# Designing a nanobody against a staphylococcal replication initiator protein

The target is a replication initiator A N-terminal domain-containing protein from Staphylococcus, possibly just one domain of it.

Target sequence: MGQPNTKHFVIDKILFEKEEYRSLSDGAKLTYGILDDYIKVAIDNKWIDQDGIYIWISSEQLGYILNKSNNTVSKIKKELEEVGLLKQKRVGRSQPNKLYIAEPTE

Starting nanobody (VHH) sequence: QVQLVESGGGLVRPGGSLRLSCAASGSTSSIYMMGWYRQAPGKQRELVARITRLGSTDYADSVKGRFTISRDNAKNAVYLQMNSLKPEDTAVYYCNAILLSFPPLEYWGQGTQVTVSS

Here is the predicted structure of the unmutated complex.
Amino acid sequence: MGQPNTKHFVIDKILFEKEEYRSLSDGAKLTYGILDDYIKVAIDNKWIDQDGIYIWISSEQLGYILNKSNNTVSKIKKELEEVGLLKQKRVGRSQPNKLYIAEPTE
Amino acid sequence: QVQLVESGGGLVRPGGSLRLSCAASGSTSSIYMMGWYRQAPGKQRELVARITRLGSTDYADSVKGRFTISRDNAKNAVYLQMNSLKPEDTAVYYCNAILLSFPPLEYWGQGTQVTVSS
Repeated sequence: MGQPNTKHFVIDKILFEKEEYRSLSDGAKLTYGILDDYIKVAIDNKWIDQDGIYIWISSEQLGYILNKSNNTVSKIKKELEEVGLLKQKRVGRSQPNKLYIAEPTE
Repeated sequence: QVQLVESGGGLVRPGGSLRLSCAASGSTSSIYMMGWYRQAPGKQRELVARITRLGSTDYADSVKGRFTISRDNAKNAVYLQMNSLKPEDTAVYYCNAILLSFPPLEYWGQGTQVTVSS
């Protein structure tokens, strides 16, 4: 899987401003910014289906980026799902879930 | 539906500059990414530059340092400042827009010709 070509991540200030998103942990906010940066990779790999543009990376790969355990990554993903910023779709055995992010709402 | 209209193409001498503009109209809420692609005769369409709603940019290696993409979210417009133009930049330049929606939607402009020749 390719990696983003930028030297930085962009974190949307709304994650610190809207009450719905302020409850997200620092790890969840950071992870959202990392996933957003991966949208460019997803487009280049044509990771697009009827449910949207998806990021197709494993929890192990995401844990490596964050320097966190798979359990911590799983909790972070649940945080993002609960506020509507992430949706996951199972693909099959031995394959990572497809990760669909949504734009934050004002 | 989103319509994309490019402008600013033309004929310019090597070393010259052009500024391309693309305005989006129609149902333009939630445009995530806008960008420019180009296609020279006999070649495949290639990415030139793209920019997200939050300003994250990506450039082809061949244009880094010479081209600058910018975006006006209020106008749903994207711009490409093209400096130090070379004959190999000659192509039709296409505006592109991507929405993070269900289904995902991608829109293209009609293209604008850029010709760099002495």

The modelled site on the target includes a helical stretch from Asp36 to Asp44, strand residues such as Leu86, Lys87, Tyr100 and Ile101, and loops bearing Val10, Asp12, Asp51 and Glu103. Numbering is sequential along each chain and follows no antibody scheme.

All structures and binding effects here are computed, not measured. Each round mutates the parent, the best design so far. The starting nanobody has no reliable modelled position on the target, so its contacts cannot be assigned.

## Round 1: Tyr32→Pro

Problem: The binder's Tyr32, in CDR1, has no known contacts yet. What happens when it becomes proline?

Solution: The mutation is predicted to diminish binding and is dropped. Placement remains uncertain, but losing the aromatic ring or constraining the backbone could be responsible.

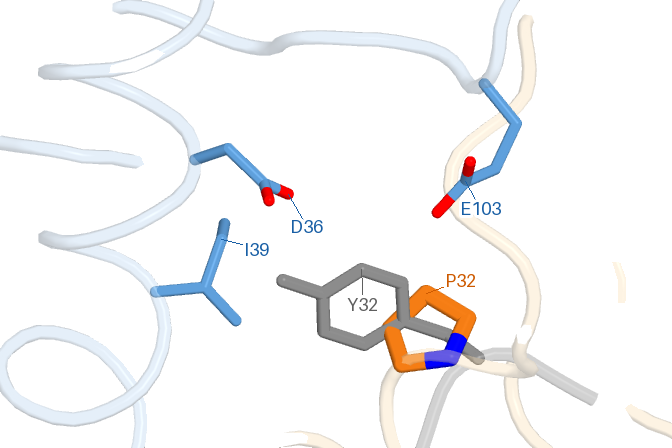
Binder Tyr32→Pro near target Asp36, Ile39 and Glu103, with the old side chain gray, the new one orange and target residues blue. In every panel, a dashed line is a polar contact in that particular model; the description keeps to bonds found in a majority of the models.

## Round 2: Ser30→Arg

Problem: Ser30 is another binder CDR1 residue without assigned partners. What does a long, positive side chain do here?

Solution: Predicted binding is essentially unchanged, and the parent stays. The added charge does not settle the nanobody onto the target.

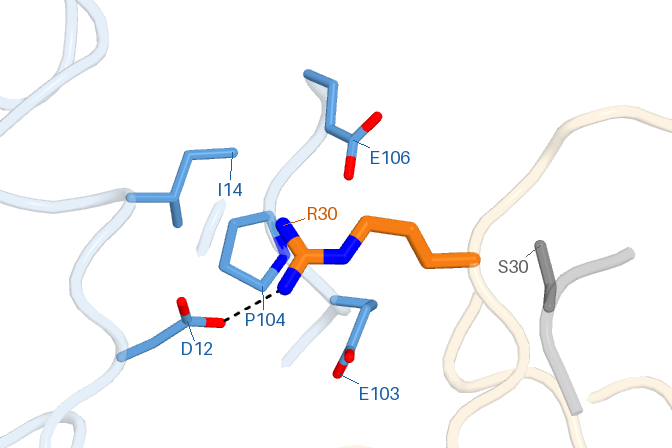
Binder Ser30→Arg, with target Asp12, Glu103 and Glu106.

## Round 3: Leu100→Ile

Problem: The contacts of binder Leu100, in CDR3, are so far unknown. How does its isomer fare?

Solution: Isoleucine is predicted to diminish binding and is discarded. With no dependable complex to inspect, one can only suspect that side-chain shape matters here.

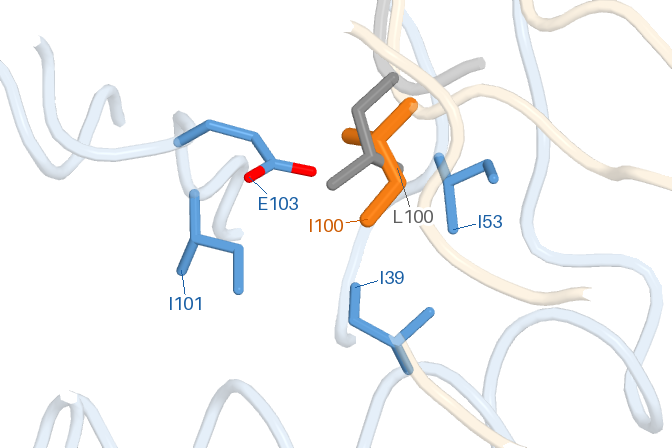
Binder Leu100→Ile, with target Ile39, Ile53 and Ile101.

## Round 4: Ser56→Trp

Problem: Binder Ser56, in CDR2, has no established partner. What follows from installing the largest side chain?

Solution: The change is predicted to diminish binding, so serine remains. The binding mode is still unresolved, though tryptophan may be too bulky.

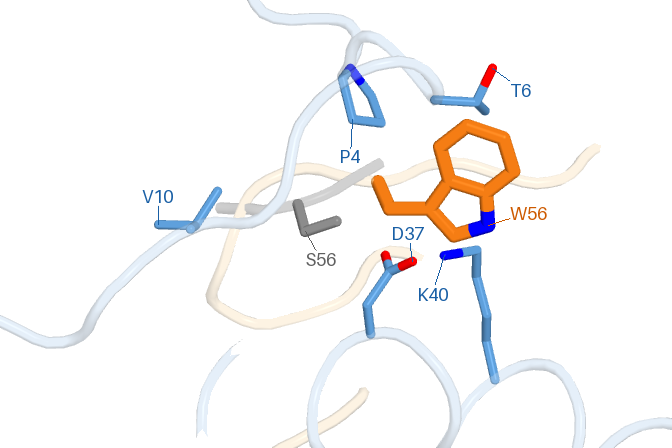
Binder Ser56→Trp, with target Val10, Asp37 and Lys40.

## Round 5: Leu54→Met

Problem: Binder Leu54, also in CDR2, cannot yet be placed against the target. How does flexible, unbranched methionine compare?

Solution: Methionine is predicted to diminish binding and is not kept. No trustworthy contacts emerge to explain why.

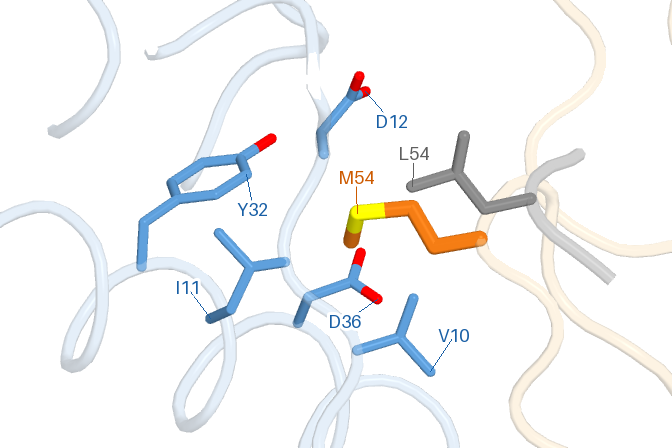
Binder Leu54→Met, with target Val10, Asp12 and Asp36.

## Round 6: Tyr32→Gly

Problem: The partners of binder Tyr32 remain unknown. What if its side chain is removed altogether?

Solution: Like proline, glycine is predicted to diminish binding and is rejected. The complex stays ill-defined, but since rigid and flexible replacements both lose, the tyrosine side chain itself probably matters.

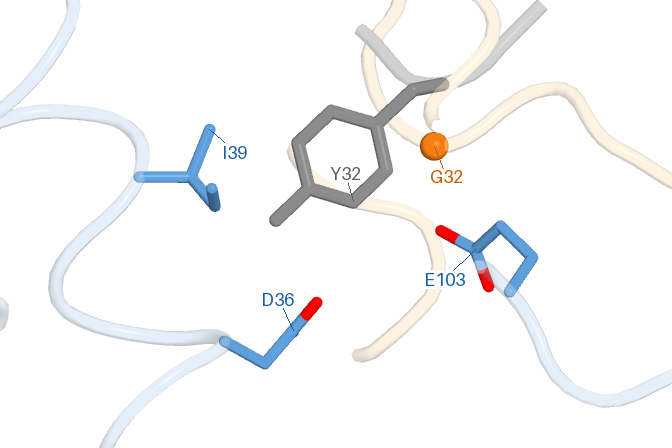
Binder Tyr32→Gly, with target Asp36, Ile39 and Glu103.

## Round 7: Gly55→His

Problem: Binder Gly55, in CDR2, has no side chain and no assigned contacts. What does histidine do here?

Solution: It is predicted to boost binding, and this design becomes the parent. The nanobody now has a credible position on the target, yet His55 makes no consistent contact. The effect may be indirect, perhaps through the shape of CDR2.

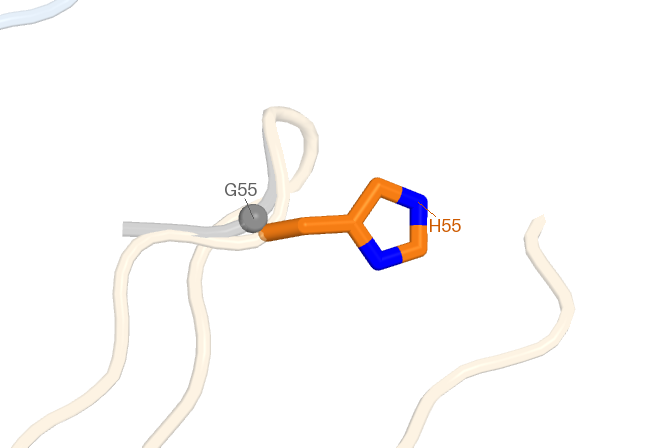
Binder Gly55→His, with no target residue near enough to draw.

## Round 8: Phe102→Tyr

Problem: Binder Phe102, in CDR3, rests against target Asp51, Lys87 and Tyr100. What does adding a hydroxyl do?

Solution: Predicted binding stays about level, so the parent is retained. Tyr102 touches only Asp51. The contacts do not explain why that loss costs so little, though the aromatic ring is preserved.

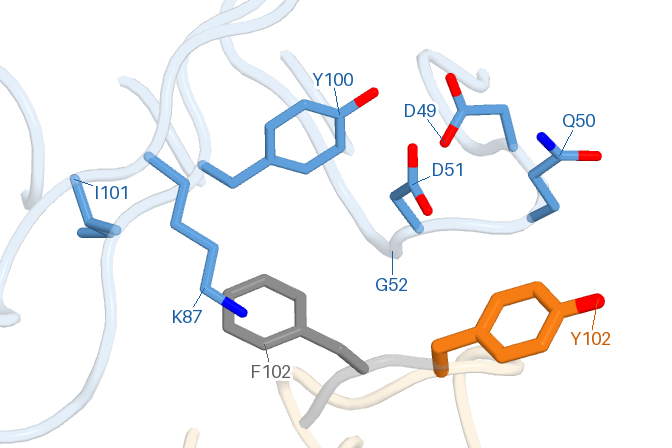
Binder Phe102→Tyr, with target Asp51, Lys87 and Tyr100.

## Round 9: Leu100→Phe

Problem: Binder Leu100 lies against target Ile39 and Ile53. How does a larger hydrophobic residue fare on this patch?

Solution: Phenylalanine is predicted to diminish binding sharply and is dropped. The nanobody no longer docks reliably. Given the isoleucine result, the patch seems to need leucine's shape as well as its hydrophobicity.

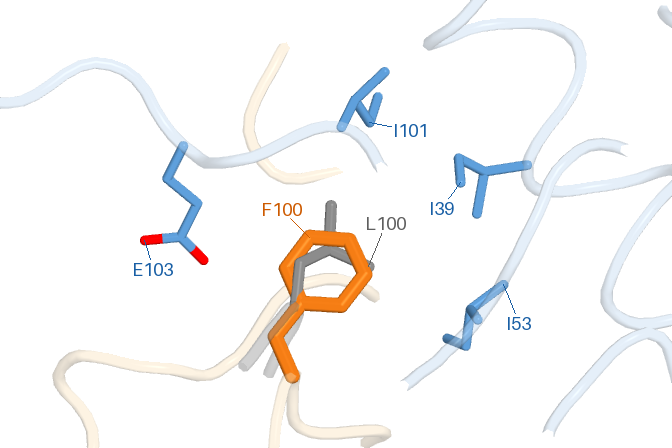
Binder Leu100→Phe, with target Ile39, Ile53 and Ile101.

## Round 10: Tyr32→Arg

Problem: Binder Tyr32 hydrogen-bonds to the side chain and backbone of target Asp36, and lies against Asp36, Ile39 and Glu103. What does arginine do among these residues?

Solution: It is predicted to diminish binding greatly, so tyrosine stays. The complex loses its defined arrangement. Despite the nearby acids, positive charge apparently cannot replace a ring that packs while positioning a hydroxyl.

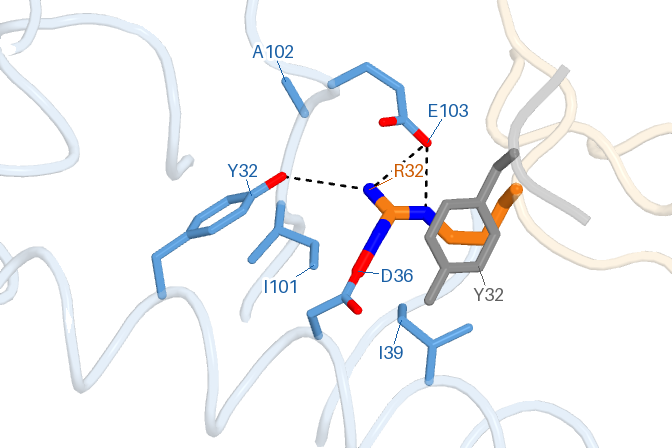
Binder Tyr32→Arg, with target Asp36, Ile39 and Glu103.

## Round 11: Pro104→Ala

Problem: Binder Pro104, in CDR3, touches target Gly52. What happens when alanine replaces it?

Solution: The mutation is predicted to boost binding substantially and is carried forward. Ala104 touches both Gly52 and Ile53. Elsewhere, binder Leu100 gains a backbone-to-backbone hydrogen bond with target Glu103, binder Phe102 reaches target Leu86, and binder Met33 meets target Lys40. Removing proline's constraint probably lets CDR3 settle more closely.

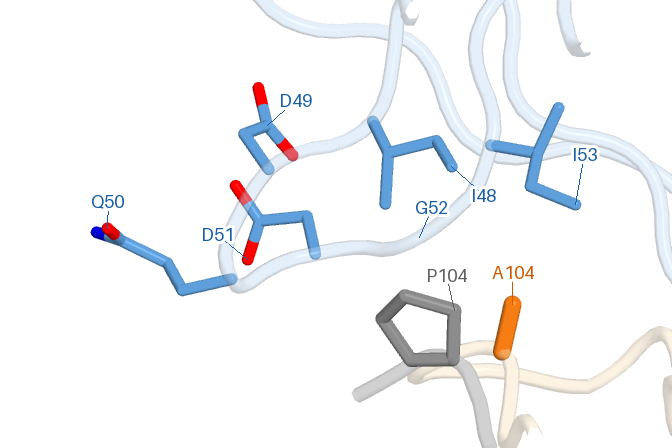
Binder Pro104→Ala, with target Asp51, Gly52 and Ile53.

## Round 12: Leu54→Arg

Problem: Binder Leu54 sits against target Val10 and Asp12. What is the effect of a positive charge here?

Solution: Arginine is predicted to diminish binding markedly and is discarded. It keeps the Val10 contact and forms salt bridges with target Asp12 and Asp36, while binder Asp58 pairs with target Lys40. However, binder Tyr32 loses its hydrogen bonds and packing with Asp36. Arginine likely competes for that residue, and methionine's earlier result suggests that compact leucine also fits better than a long chain.

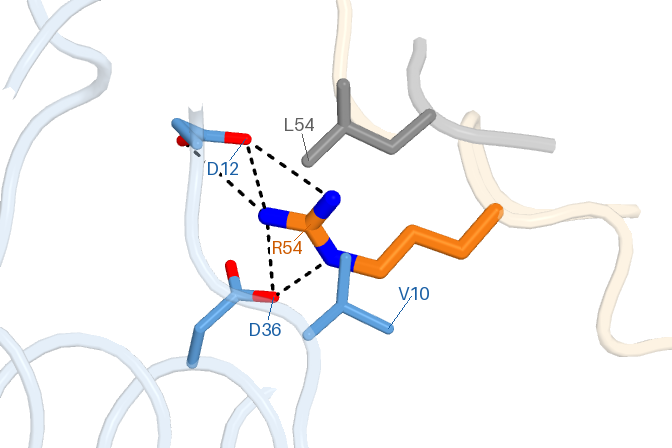
Binder Leu54→Arg, with target Val10, Asp12 and Asp36.

## Round 13: Ile31→Thr

Problem: Binder Ile31, in CDR1, only grazes target Glu103. How does smaller, polar threonine compare?

Solution: Threonine is predicted to boost binding and joins the parent. It too just brushes Glu103. Target Ile53 loses contact with binder Leu100 but gains it with binder Ile98, and binder Pro103 meets target Asp51. The benefit may come from this repacking, or from having less exposed hydrophobic surface.

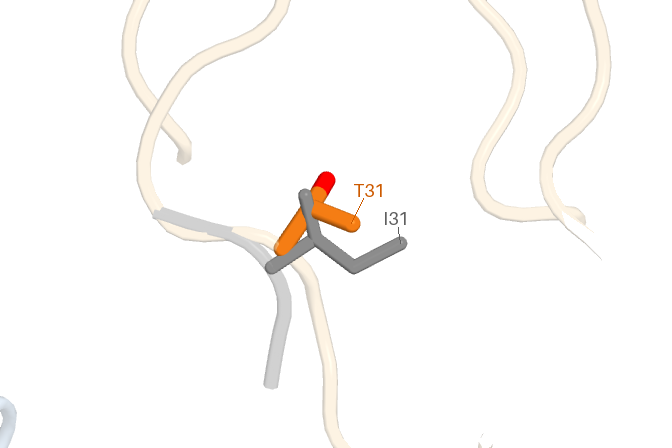
Binder Ile31→Thr, with no target residue within drawing range.

## Round 14: Leu100→Phe

Problem: Binder Leu100 now packs against target Ile39 and Ile101, and its backbone hydrogen-bonds to that of Glu103. What does phenylalanine do in this parent?

Solution: Again it is predicted to diminish binding sharply and is rejected. The nanobody shifts, leaving Phe100 skimming target Ile101, Ala102 and Glu103. Binder Tyr32 loses a hydrogen bond to Asp36 and its packing with Asp36 and Glu103. New hydrogen bonds (binder Ser30 to target Glu103, binder Arg53 to target Tyr32) and a contact between binder Thr52 and target Lys40 do not compensate. The ring probably does not fit leucine's space.

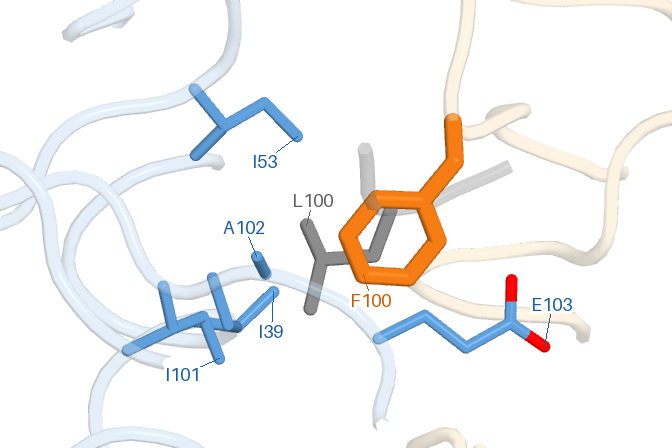
Binder Leu100→Phe, with target Ile39, Ile101 and Glu103.

## Round 15: Tyr32→Asn

Problem: Binder Tyr32 still hydrogen-bonds to target Asp36 and packs against Asp36, Ile39 and Glu103. How does a smaller hydrogen-bonding residue fare?

Solution: Asparagine is predicted to diminish binding greatly and is not kept. It hydrogen-bonds to Asp36 and Glu103 and touches the latter, but misses Ile39 and the Asp36 backbone. Binder Met33 also loses target Ile43, and binder Ser56 loses its hydrogen bond to target Lys40. Polar contacts alone seem insufficient without tyrosine's reach and flat surface.

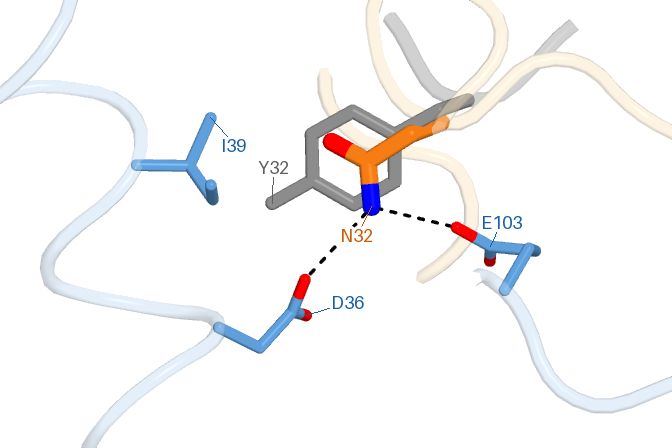
Binder Tyr32→Asn, with target Asp36, Ile39 and Glu103.

## Round 16: Phe102→Ile

Problem: Binder Phe102 contacts target Leu86, Lys87, Tyr100, Ile101 and Ala102. What happens with an aliphatic side chain?

Solution: Isoleucine is predicted to diminish binding, so the parent stands. Ile102 keeps every contact except Leu86. Since tyrosine is tolerated in an earlier parent, an aromatic ring probably fills this site better.

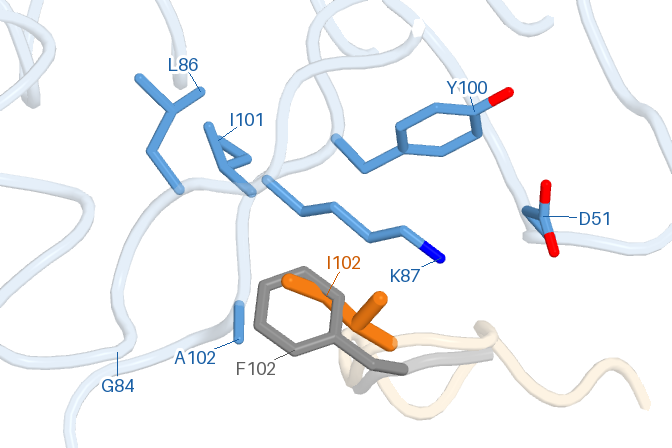
Binder Phe102→Ile, with target Leu86, Lys87 and Tyr100.

## The resulting design

The best design comes from round 13 and carries Gly55→His, Pro104→Ala and Ile31→Thr. It has a confidently modelled interface and is predicted to bind far better than the start.

Final sequence: QVQLVESGGGLVRPGGSLRLSCAASGSTSSTYMMGWYRQAPGKQRELVARITRLHSTDYADSVKGRFTISRDNAKNAVYLQMNSLKPEDTAVYYCNAILLSFPALEYWGQGTQVTVSS

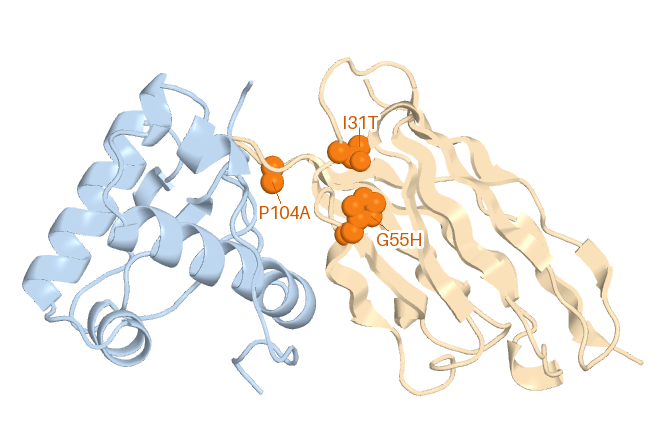
The whole final complex, with the target pale blue, the binder pale orange and side chains that differ from the start as orange spheres.

## What this target wants from a binder

The predictions favor tyrosine at binder position 32, combining hydrogen bonds to target Asp36 with packing on Ile39 and Glu103. They favor leucine at 100 against target Ile39 and Ile101, leucine at 54 against Val10 and Asp12, and an aromatic ring at 102 beside Leu86, Lys87 and Tyr100.

Other modelled contacts are untested by mutation. Binder Arg50 forms a salt bridge with target Asp44, and binder Arg53 does so with Asp12 and Glu103. Binder Met33 and Ile98 cover target Ile43, while binder Asp58 touches Lys40 but lies near the like-charged Asp44.

Around this core, the predictions favor alanine over proline at binder position 104, histidine at 55 and threonine at 31, all of which may act largely through loop positioning. They disfavor replacing Tyr32, reshaping Leu100, lengthening Leu54 and putting tryptophan at 56, where serine hydrogen-bonds to target Lys40. Although the site is rich in acidic residues, none of the added arginines improves predicted binding, and new salt bridges appear to be a poor trade for Tyr32's hold on target Asp36.